A binder for this site on the dephospho-CoA kinase of Lactobacillaceae had to cover a chemically mixed surface. Leucine, valine, methionine and phenylalanine side chains lay among acidic and basic ones, mostly on helices, and burying the nonpolar groups risked stripping water from their charged neighbours.

Target sequence: MEVIGLTGGIATGKSTVSRIFKEQGISIIDADVIARELVVPGSVALQQIAEHFGSEYVTDEGQLNRKALGRLVFGDAQKLTELNGIMSPLLRQAIKAQIEQSAAQATQFVVLDAATLFEAHFEDLADDIMVVNIPEAVQLNRLMARDGSSEQEASNRITSQLPLAEKVARATVVIDNSGTVAETKAQVLKWLESKGFQVIKK

Starting binder sequence: SKELEREIAKMSRAEILALYKQYVQQAKNAENNYDDLVGPDGDGDGKPDVVTYLIFFYEIVTRAAGYKKALQ

Predicted starting complex, target first:
């Protein structure tokens, strides 16, 4: 089985490529969905946060207190390290478990869809790393239009991630999503054929 | 980390200083944008969950610290 690590930057159109893989019958492991599920009420992660940091980080309804957690870690690098020591292994374990489940089903390909693939150090879980790329000016304009944000707000959001150029330099395959969906699809299908996958052409 | 130390060993002091300044600015941006950047992302392109976001913030802080140490 081959694991395709799919990533990009904010507003690069990674979801367009994810849909193309789904249309080919390729399963998606969505790392952001897994991360949300890790901190639901009654989860192990939430119990460990409450045990380690105190009950104020879990609300009376059993939910993660996001604001309190942010205040804790943005002011204290040691607390950030401790939180990462709880969360990172659990997220990584949950992703690996879904990869193993797909492998047990004799699946030819699976996509690890992770916006933070490099930032969270998931690249070693993937056999190929596909980065969805667009020119910086296109990314900025798409984000401004999507969110209704100012240029400065959109720029601050983009720069809160690892630079897209750094991700492109570390990719095994780069998909240009600056054109039409059909042009993006043609690149993805051509790459899949080069890997021995029998694509579904309409 | 060992990967970061290997990267730094190949860099000039000017390159290390530029990256240090970049990662310090990224850390400030990440803190200022926290409440806006976390939560459900309907298009799947850019709003990480709080878990993923704080793991990402840890990477930024760790890189900034590594570059700072190398400049000493």
């Amino acid at each position: 089985m081959e694991v395709i690590g799919l990533t990009g930057g904010i507003a690069t159109g990674k979801s367009t490529v994810s849909r193309i893989f789904k249309e080919q019958g390729i399963s998606i492991i969505d790392a952001d969905v897994i991360a949300r599920e890790l901190v639901v009420p009654g989860s192990v992660a939430l119990q460990q946060i409450a045990e380690h940091f105190g009950s104020e980080y879990v609300t009376d309804e059993g939910q993660l207190n996001r604001k309190a957690l942010g205040r804790l870690v943005f002011g204290d690098a040691q607390k950030l390290t401790e939180l990462n020591g709880i969360m990172s292994p659990l997220l990584r374990q949950a992703i690996k478990a879904q990869i193993e489940q797909s492998a047990a089903q004799a699946t030819q390909f699976v996509v690890l869809d992770a916006a933070t693939l490099f930032e969270a150090h998931f690249e070693d879980l993937a056999d190929d790393i596909m980065v969805v790329n667009i020119p910086e000016a296109v990314q900025l304009n798409r984000l401004m239009a999507r969110d209704g944000s100012s240029e400065q707000e959109a720029s601050n959001r983009i720069t809160s991630q690892l630079p897209l150029a750094e991700k492109v330099a570390r990719a095994t395959v780069v998909i240009d999503n600056s054109g039409t969906v059909a042009e993006t699809k043609a690149q993805v299908l051509k790459w899949l054929e080069s890997k021995g996958f029998q694509v579904i052409k309409k | 980390s060992k990967e970061l130390e290997r990267e730094i060993a190949k860099m000039s002091r000017a390159e290390i200083l530029a990256l240090y300044k970049q990662y310090v600015q990224q850390a400030k941006n990440a803190e200022n944008n926290y409440d806006d950047l976390v939560g459900p992302d309907g298009d799947g392109d850019g709003k990480p969950d709080v878990v993923t976001y704080l793991i990402f913030f840890y990477e930024i802080v760790t890189r900034a610290a590594g570059y700072k140490k190398a400049l000493q």

All structures and binding effects described here were predicted by a model, and none was measured in an experiment.

The 72-residue minibinder met the target mainly through its second and third helices and the loop between them. Each candidate was made from the running best, initially the starting design, and compared with it. Residues belong to the binder unless identified as the target's.

Glycine in place of Val50 was expected to reduce affinity. At the start of the third helix, valine had rested against target Arg66, which glycine hardly reached. Neighbouring Val51 and Thr52 also lost contacts, suggesting that the flexible glycine loosened this end of the helix.

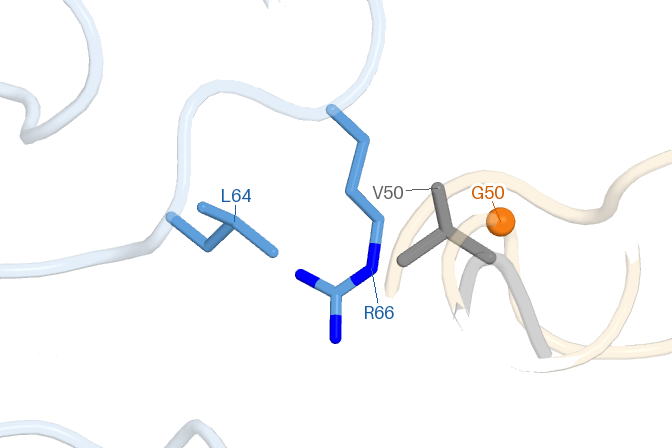
Glycine (orange) in place of Val50 (gray), with target Leu64 and Arg66 in blue. Dashes in these pictures mark polar contacts in a single prediction; some don't hold up in repeat predictions, and the text doesn't count them.

Histidines in place of Tyr23 and Arg63 left predicted affinity about the same. Tyr23, on the second helix, had touched target Leu162 and hydrogen-bonded to target Glu166, while Arg63, on the third, sat near the like-charged target Arg170. Neither histidine held a steady contact. Reduced repulsion may have offset the lost interactions; the pair was not kept.

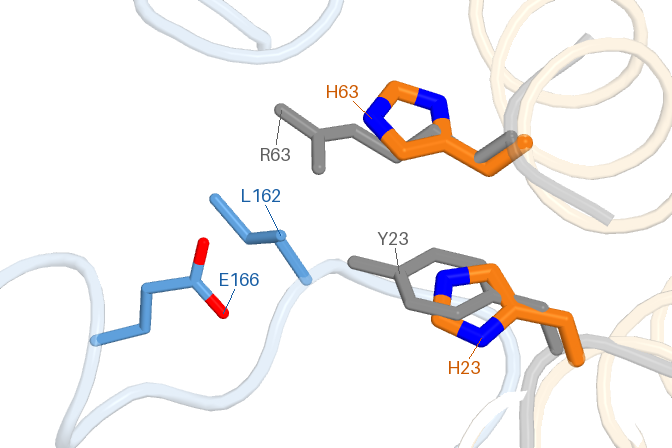
Histidines in place of Tyr23 and Arg63, with target Leu162 and Glu166.

With phenylalanine in place of Asp45 and histidine in place of Ile55, predicted affinity fell sharply. Asp45, in the loop, had only grazed the target, whereas Ile55 lay against target Ala120. The candidate could not be placed reliably. A polar ring may have suited that nonpolar contact poorly, but neither substitution was tried alone.

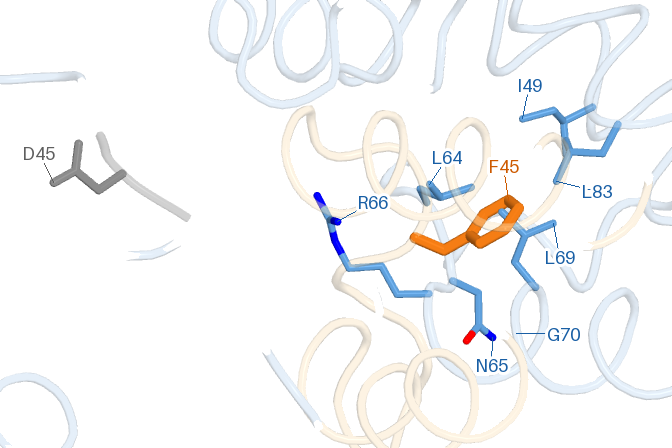
Phenylalanine in place of Asp45, overlaid on the earlier design's pose, with target residues including Leu64, Arg66 and Leu69.

Phenylalanine in place of Gln22, with isoleucine in place of Tyr58, weakened the modelled interaction. Position 22 made little contact either way. On the third helix, Tyr58 had spanned the target's Leu80, Thr81 and Asn84; the shorter isoleucine missed the threonine, which may have contributed.

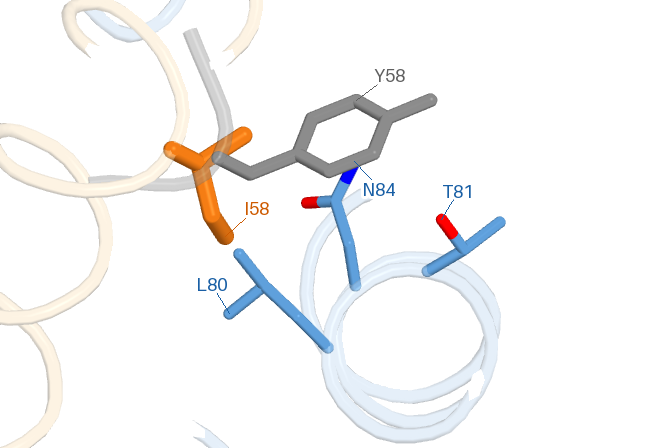
Isoleucine in place of Tyr58, with target Leu80, Thr81 and Asn84.

Tyrosine in place of Asp35 and arginine in place of Tyr58 were together predicted to be severely damaging. Asp35, on the second helix, had merely brushed target Lys67. No dependable binding geometry emerged, though exchanging an aromatic ring for a flexible, charged chain beside target Leu80 was a plausible cost.

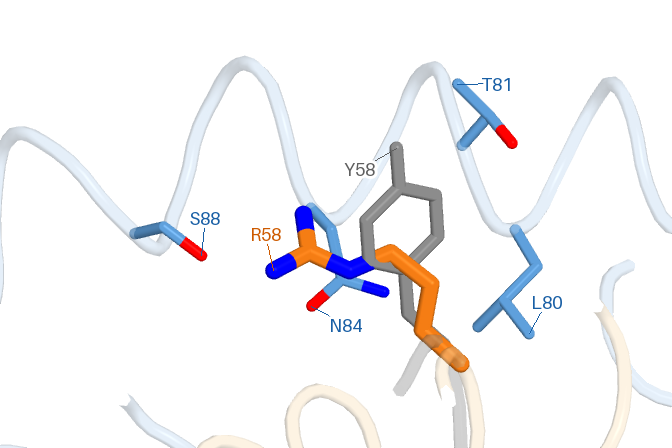
Arginine in place of Tyr58, with target Leu80, Thr81, Asn84 and Ser88.

Lysine in place of Glu59 was expected to reduce affinity greatly. This third-helix glutamate had lain against target Glu119 and hydrogen-bonded to target His121. Lysine's side chain cannot accept a hydrogen bond, which may have mattered more than attraction to the nearby acid, but the new complex was too uncertain to confirm this.

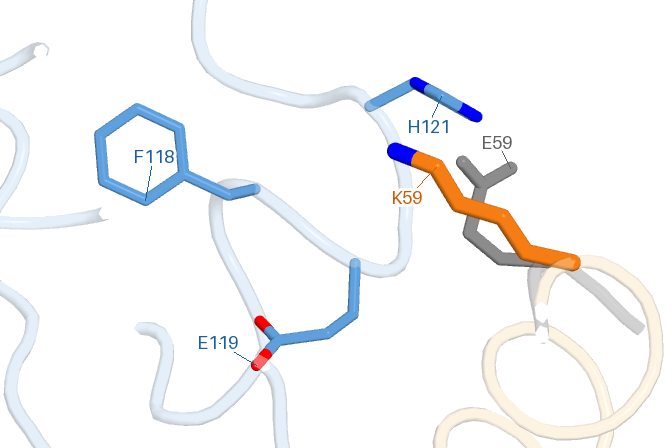
Lysine in place of Glu59, with target Phe118, Glu119 and His121.

Isoleucine in place of Glu31, combined with tryptophan in place of Phe57, made the modelled interaction much weaker. The original residues had met target Phe74 from separate helices, with Phe57 also touching target Leu80. The larger tryptophan might have crowded this junction, although the model gave no trustworthy arrangement to inspect.

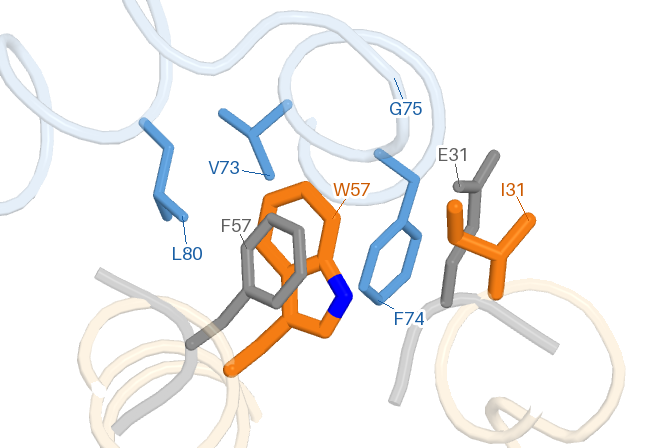
Tryptophan in place of Phe57 and isoleucine in place of Glu31, with target Val73, Phe74, Gly75 and Leu80.

With glutamate in place of Val50 and histidine in place of Tyr58, predicted affinity fell steeply. Glutamate still touched target Arg66. Histidine retained the target's Leu80 and Asn84 and hydrogen-bonded to its Thr81, while the Leu54 backbone gained a bond to target Asn84. These contacts did not explain the loss; the cost of burying more polar groups might have.

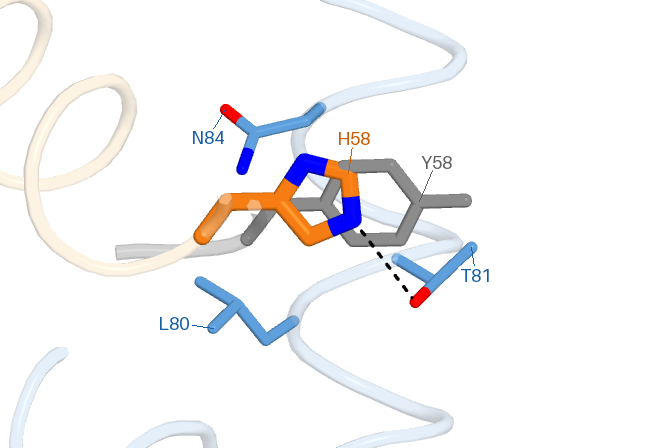
Histidine in place of Tyr58, with target Leu80, Thr81 and Asn84.

Alanine in place of Val51, alongside glutamate in place of Thr52, was predicted to be damaging. Valine had nestled among the target's Ala35, Val39 and Met87, and alanine reached only the first. Glutamate kept threonine's contact with target Thr116 but brought negative charge beside target Asp32. Lost packing and repulsion could both have contributed.

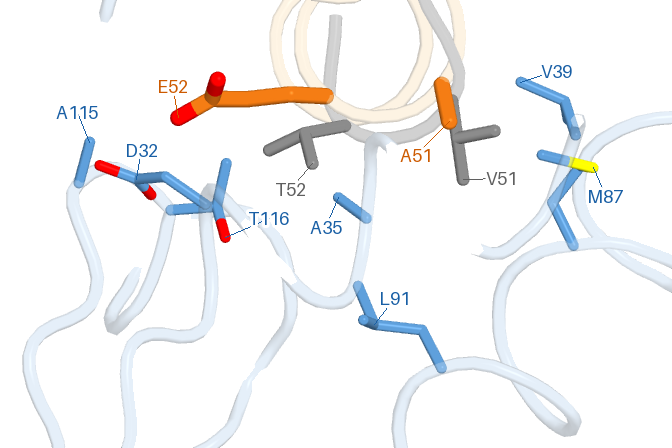
Alanine in place of Val51 and glutamate in place of Thr52, with target residues including Asp32, Ala35, Val39 and Met87.

Lysine in place of Pro48 was predicted to be tolerated, with no clear gain. This loop position exchanged a marginal contact with target Asp32 for one with target Arg66, so its side chain probably mattered little. The running best stayed unchanged.

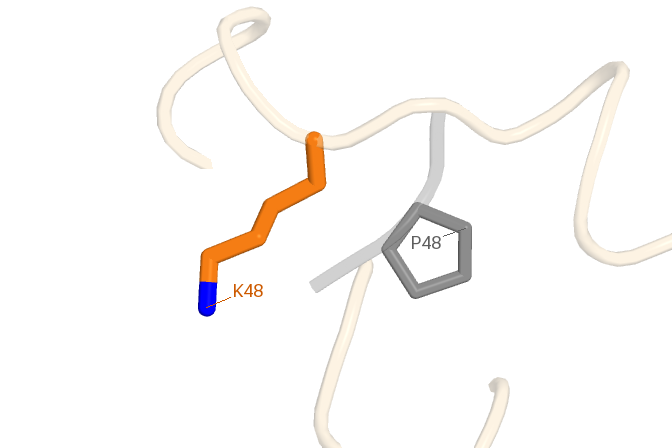
Lysine in place of Pro48, with the old binder overlaid on the new pose and no target residue near enough to draw.

Serine in place of Asp45 and glutamate in place of Arg63 together lowered predicted affinity. Neither new side chain engaged the target consistently, and Leu37 lost its contact with target Arg157. Removing the positive charge near target Arg170 was therefore not sufficient to help this candidate.

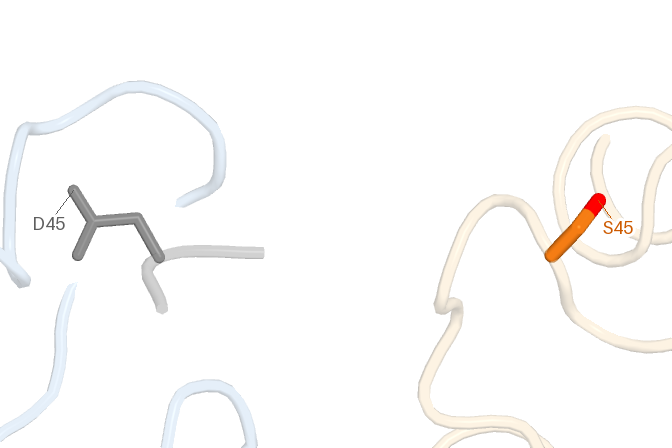
Serine in place of Asp45, with the old binder overlaid on the new pose and no target residue within drawing range.

Lysine in place of Glu31 left the modelled interaction essentially unchanged and was not carried forward. Lysine still leaned on target Phe74 and added a hydrogen bond to its backbone. Since either charge served, the contact probably relied on the methylene groups that both side chains share.

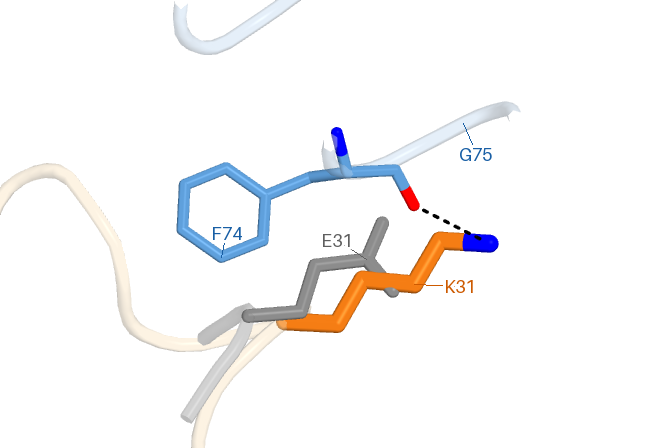
Lysine in place of Glu31, with target Phe74 and Gly75.

Arginine in place of Phe56, with proline in place of Glu59, was expected to reduce affinity. Position 56 traded contacts with the target's Glu119 and Gln161 for a salt bridge to its Asp32, and position 59 lost the hydrogen bond to target His121. The binder shifted, costing Glu31 and Tyr34 contacts while making others elsewhere. Proline, lacking a backbone amide hydrogen, may also have strained the third helix.

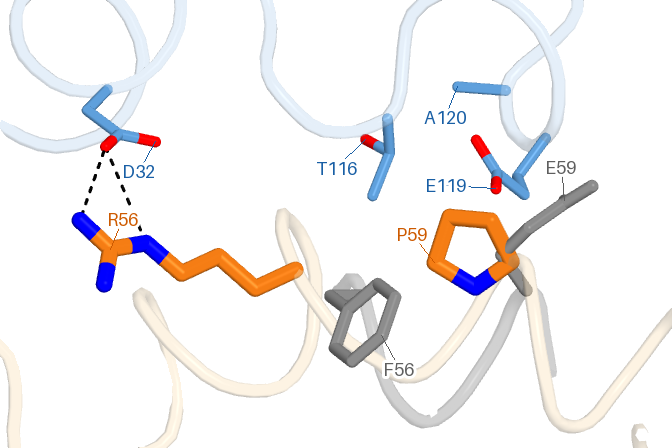
Arginine in place of Phe56 and proline in place of Glu59, with the old binder overlaid on the new pose beside target Asp32, Thr116, Glu119 and Ala120.

Glutamate in place of Val51 was predicted to be highly damaging. The model found no convincing placement, but valine's partners, the target's Ala35, Val39 and Met87, were all nonpolar. They probably offered a carboxylate little compensation for losing its water.

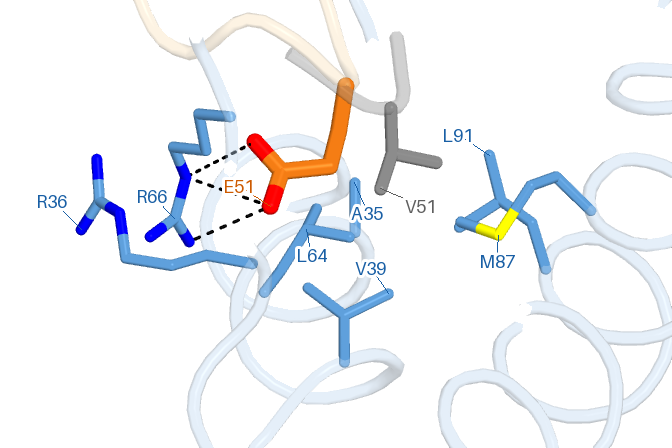
Glutamate in place of Val51, with target residues including Ala35, Val39 and Met87.

Phenylalanine in place of Leu54 left predicted affinity roughly level. Leucine had touched target Leu69, and the ring additionally reached the target's Val73, Phe74 and Leu83. This nonpolar patch apparently accommodated either side chain, but broader contact brought no clear benefit, and leucine stayed.

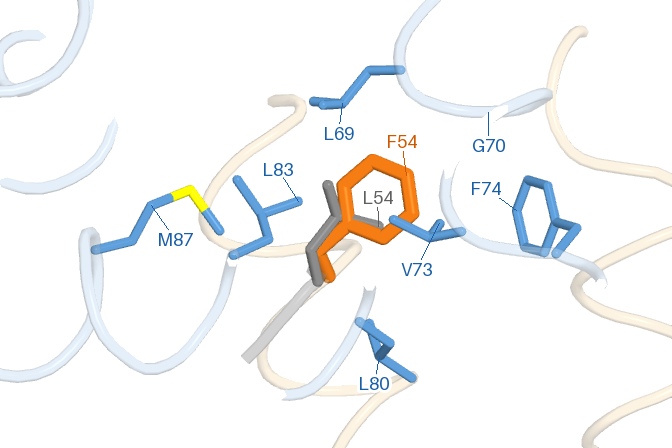
Phenylalanine in place of Leu54, with target residues including Leu69, Val73, Phe74 and Leu83.

With tyrosines in place of Ala30 and Glu31, the modelled interaction got weaker. Where alanine had made only glancing contacts, Tyr30 lay against target Ser160 and hydrogen-bonded to its backbone; Tyr31 retained target Phe74. Asn29 lost a hydrogen bond to target Thr159 as Gln26 gained one. These exchanges offered no clear explanation.

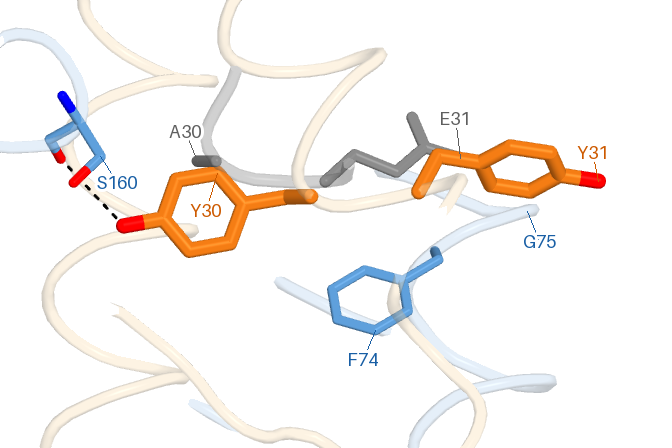
Tyrosines in place of Ala30 and Glu31, with target Phe74, Gly75 and Ser160.

Lysine in place of Phe56 was expected to enhance affinity, and this candidate became the running best. Phenylalanine had touched the target's Glu119 and Gln161, whereas lysine ran along its Ala115, Thr116 and Glu119. A slender, positive chain plausibly suited the acidic surroundings, although no salt bridge appeared. Arginine here had been paired with a proline, so that earlier result had not isolated the effect of charge.

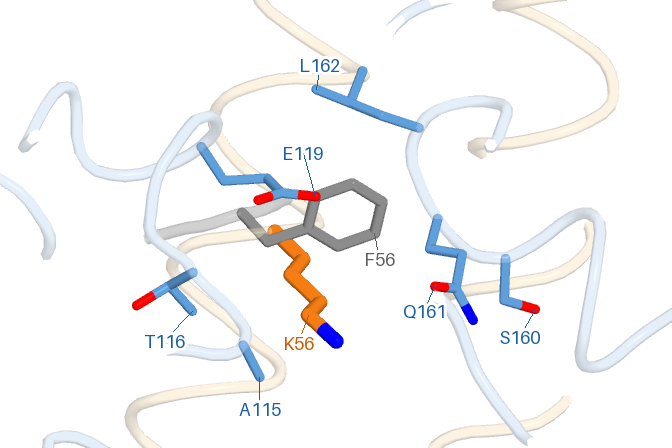
Lysine in place of Phe56, with target residues including Ala115, Thr116, Glu119 and Gln161.

Isoleucine in place of Gln26 and serine in place of Asp49, added to the Lys56 design, raised predicted affinity, and both were kept. On the second helix, Gln26 had rested on target Thr159; isoleucine also covered the target's Ser160, Gln161 and Pro163. In the loop, serine kept aspartate's contact with target Arg36 but not with target Ala35. Asn29 gained a hydrogen bond to the backbone of target Thr159, and Thr52 gained one to target Asp32. Fuller packing may have helped, but neither substitution could be credited alone.

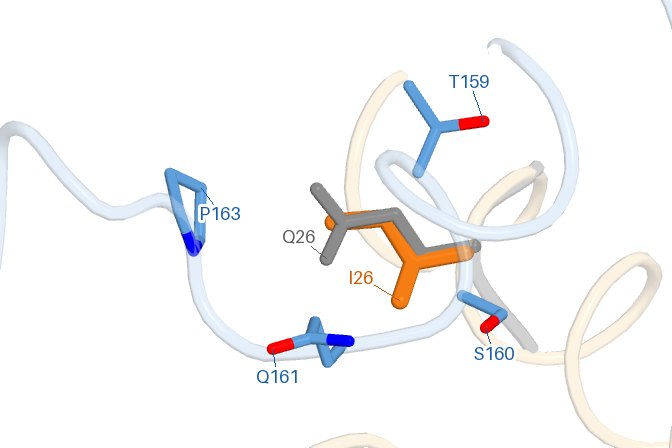
Isoleucine in place of Gln26, with target Thr159, Ser160, Gln161 and Pro163.

The best design overall carried Ile26, Ser49 and Lys56. Its interface was modelled with confidence, and its predicted interaction was far stronger than the starting design's.

Final binder sequence: SKELEREIAKMSRAEILALYKQYVQIAKNAENNYDDLVGPDGDGDGKPSVVTYLIKFYEIVTRAAGYKKALQ

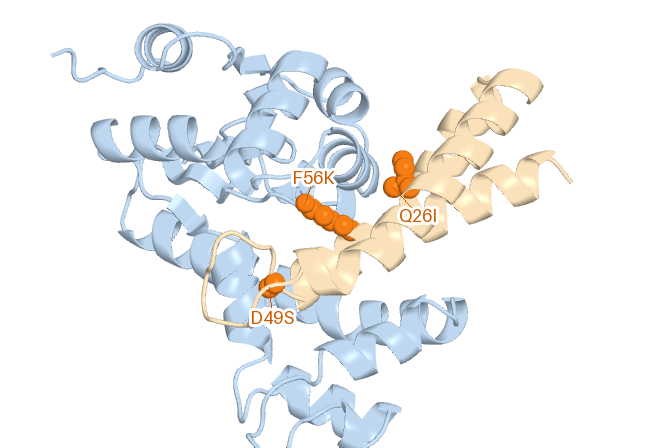
The final complex, with the target pale blue, the binder pale orange and side chains differing from the start as orange spheres.

The predictions favored a third helix that matched the target's chemistry along its length. This meant valines at 50 and 51, the latter against the target's Ala35, Val39 and Met87; leucine or phenylalanine at 54; lysine at 56 beside target Glu119; and glutamate at 59, hydrogen-bonded to target His121. Paired substitutions gave less direct support for keeping the small, polar Thr52, the aliphatic Ile55 and the aromatic Phe57 and Tyr58, and for combining Ile26 on the second helix with Ser49 in the loop. Positions 31 and 48 accepted lysine without benefit.

The predictions disfavored glycine at 50, negative charge at 51 and charge reversal at 59. They also disfavored pairs that shortened Val51 while placing an acid beside target Asp32, put proline within the third helix, replaced Tyr58, or set tyrosines at both 30 and 31. Overall, they favored side chains suited in size and polarity to their surroundings over those that simply added contacts.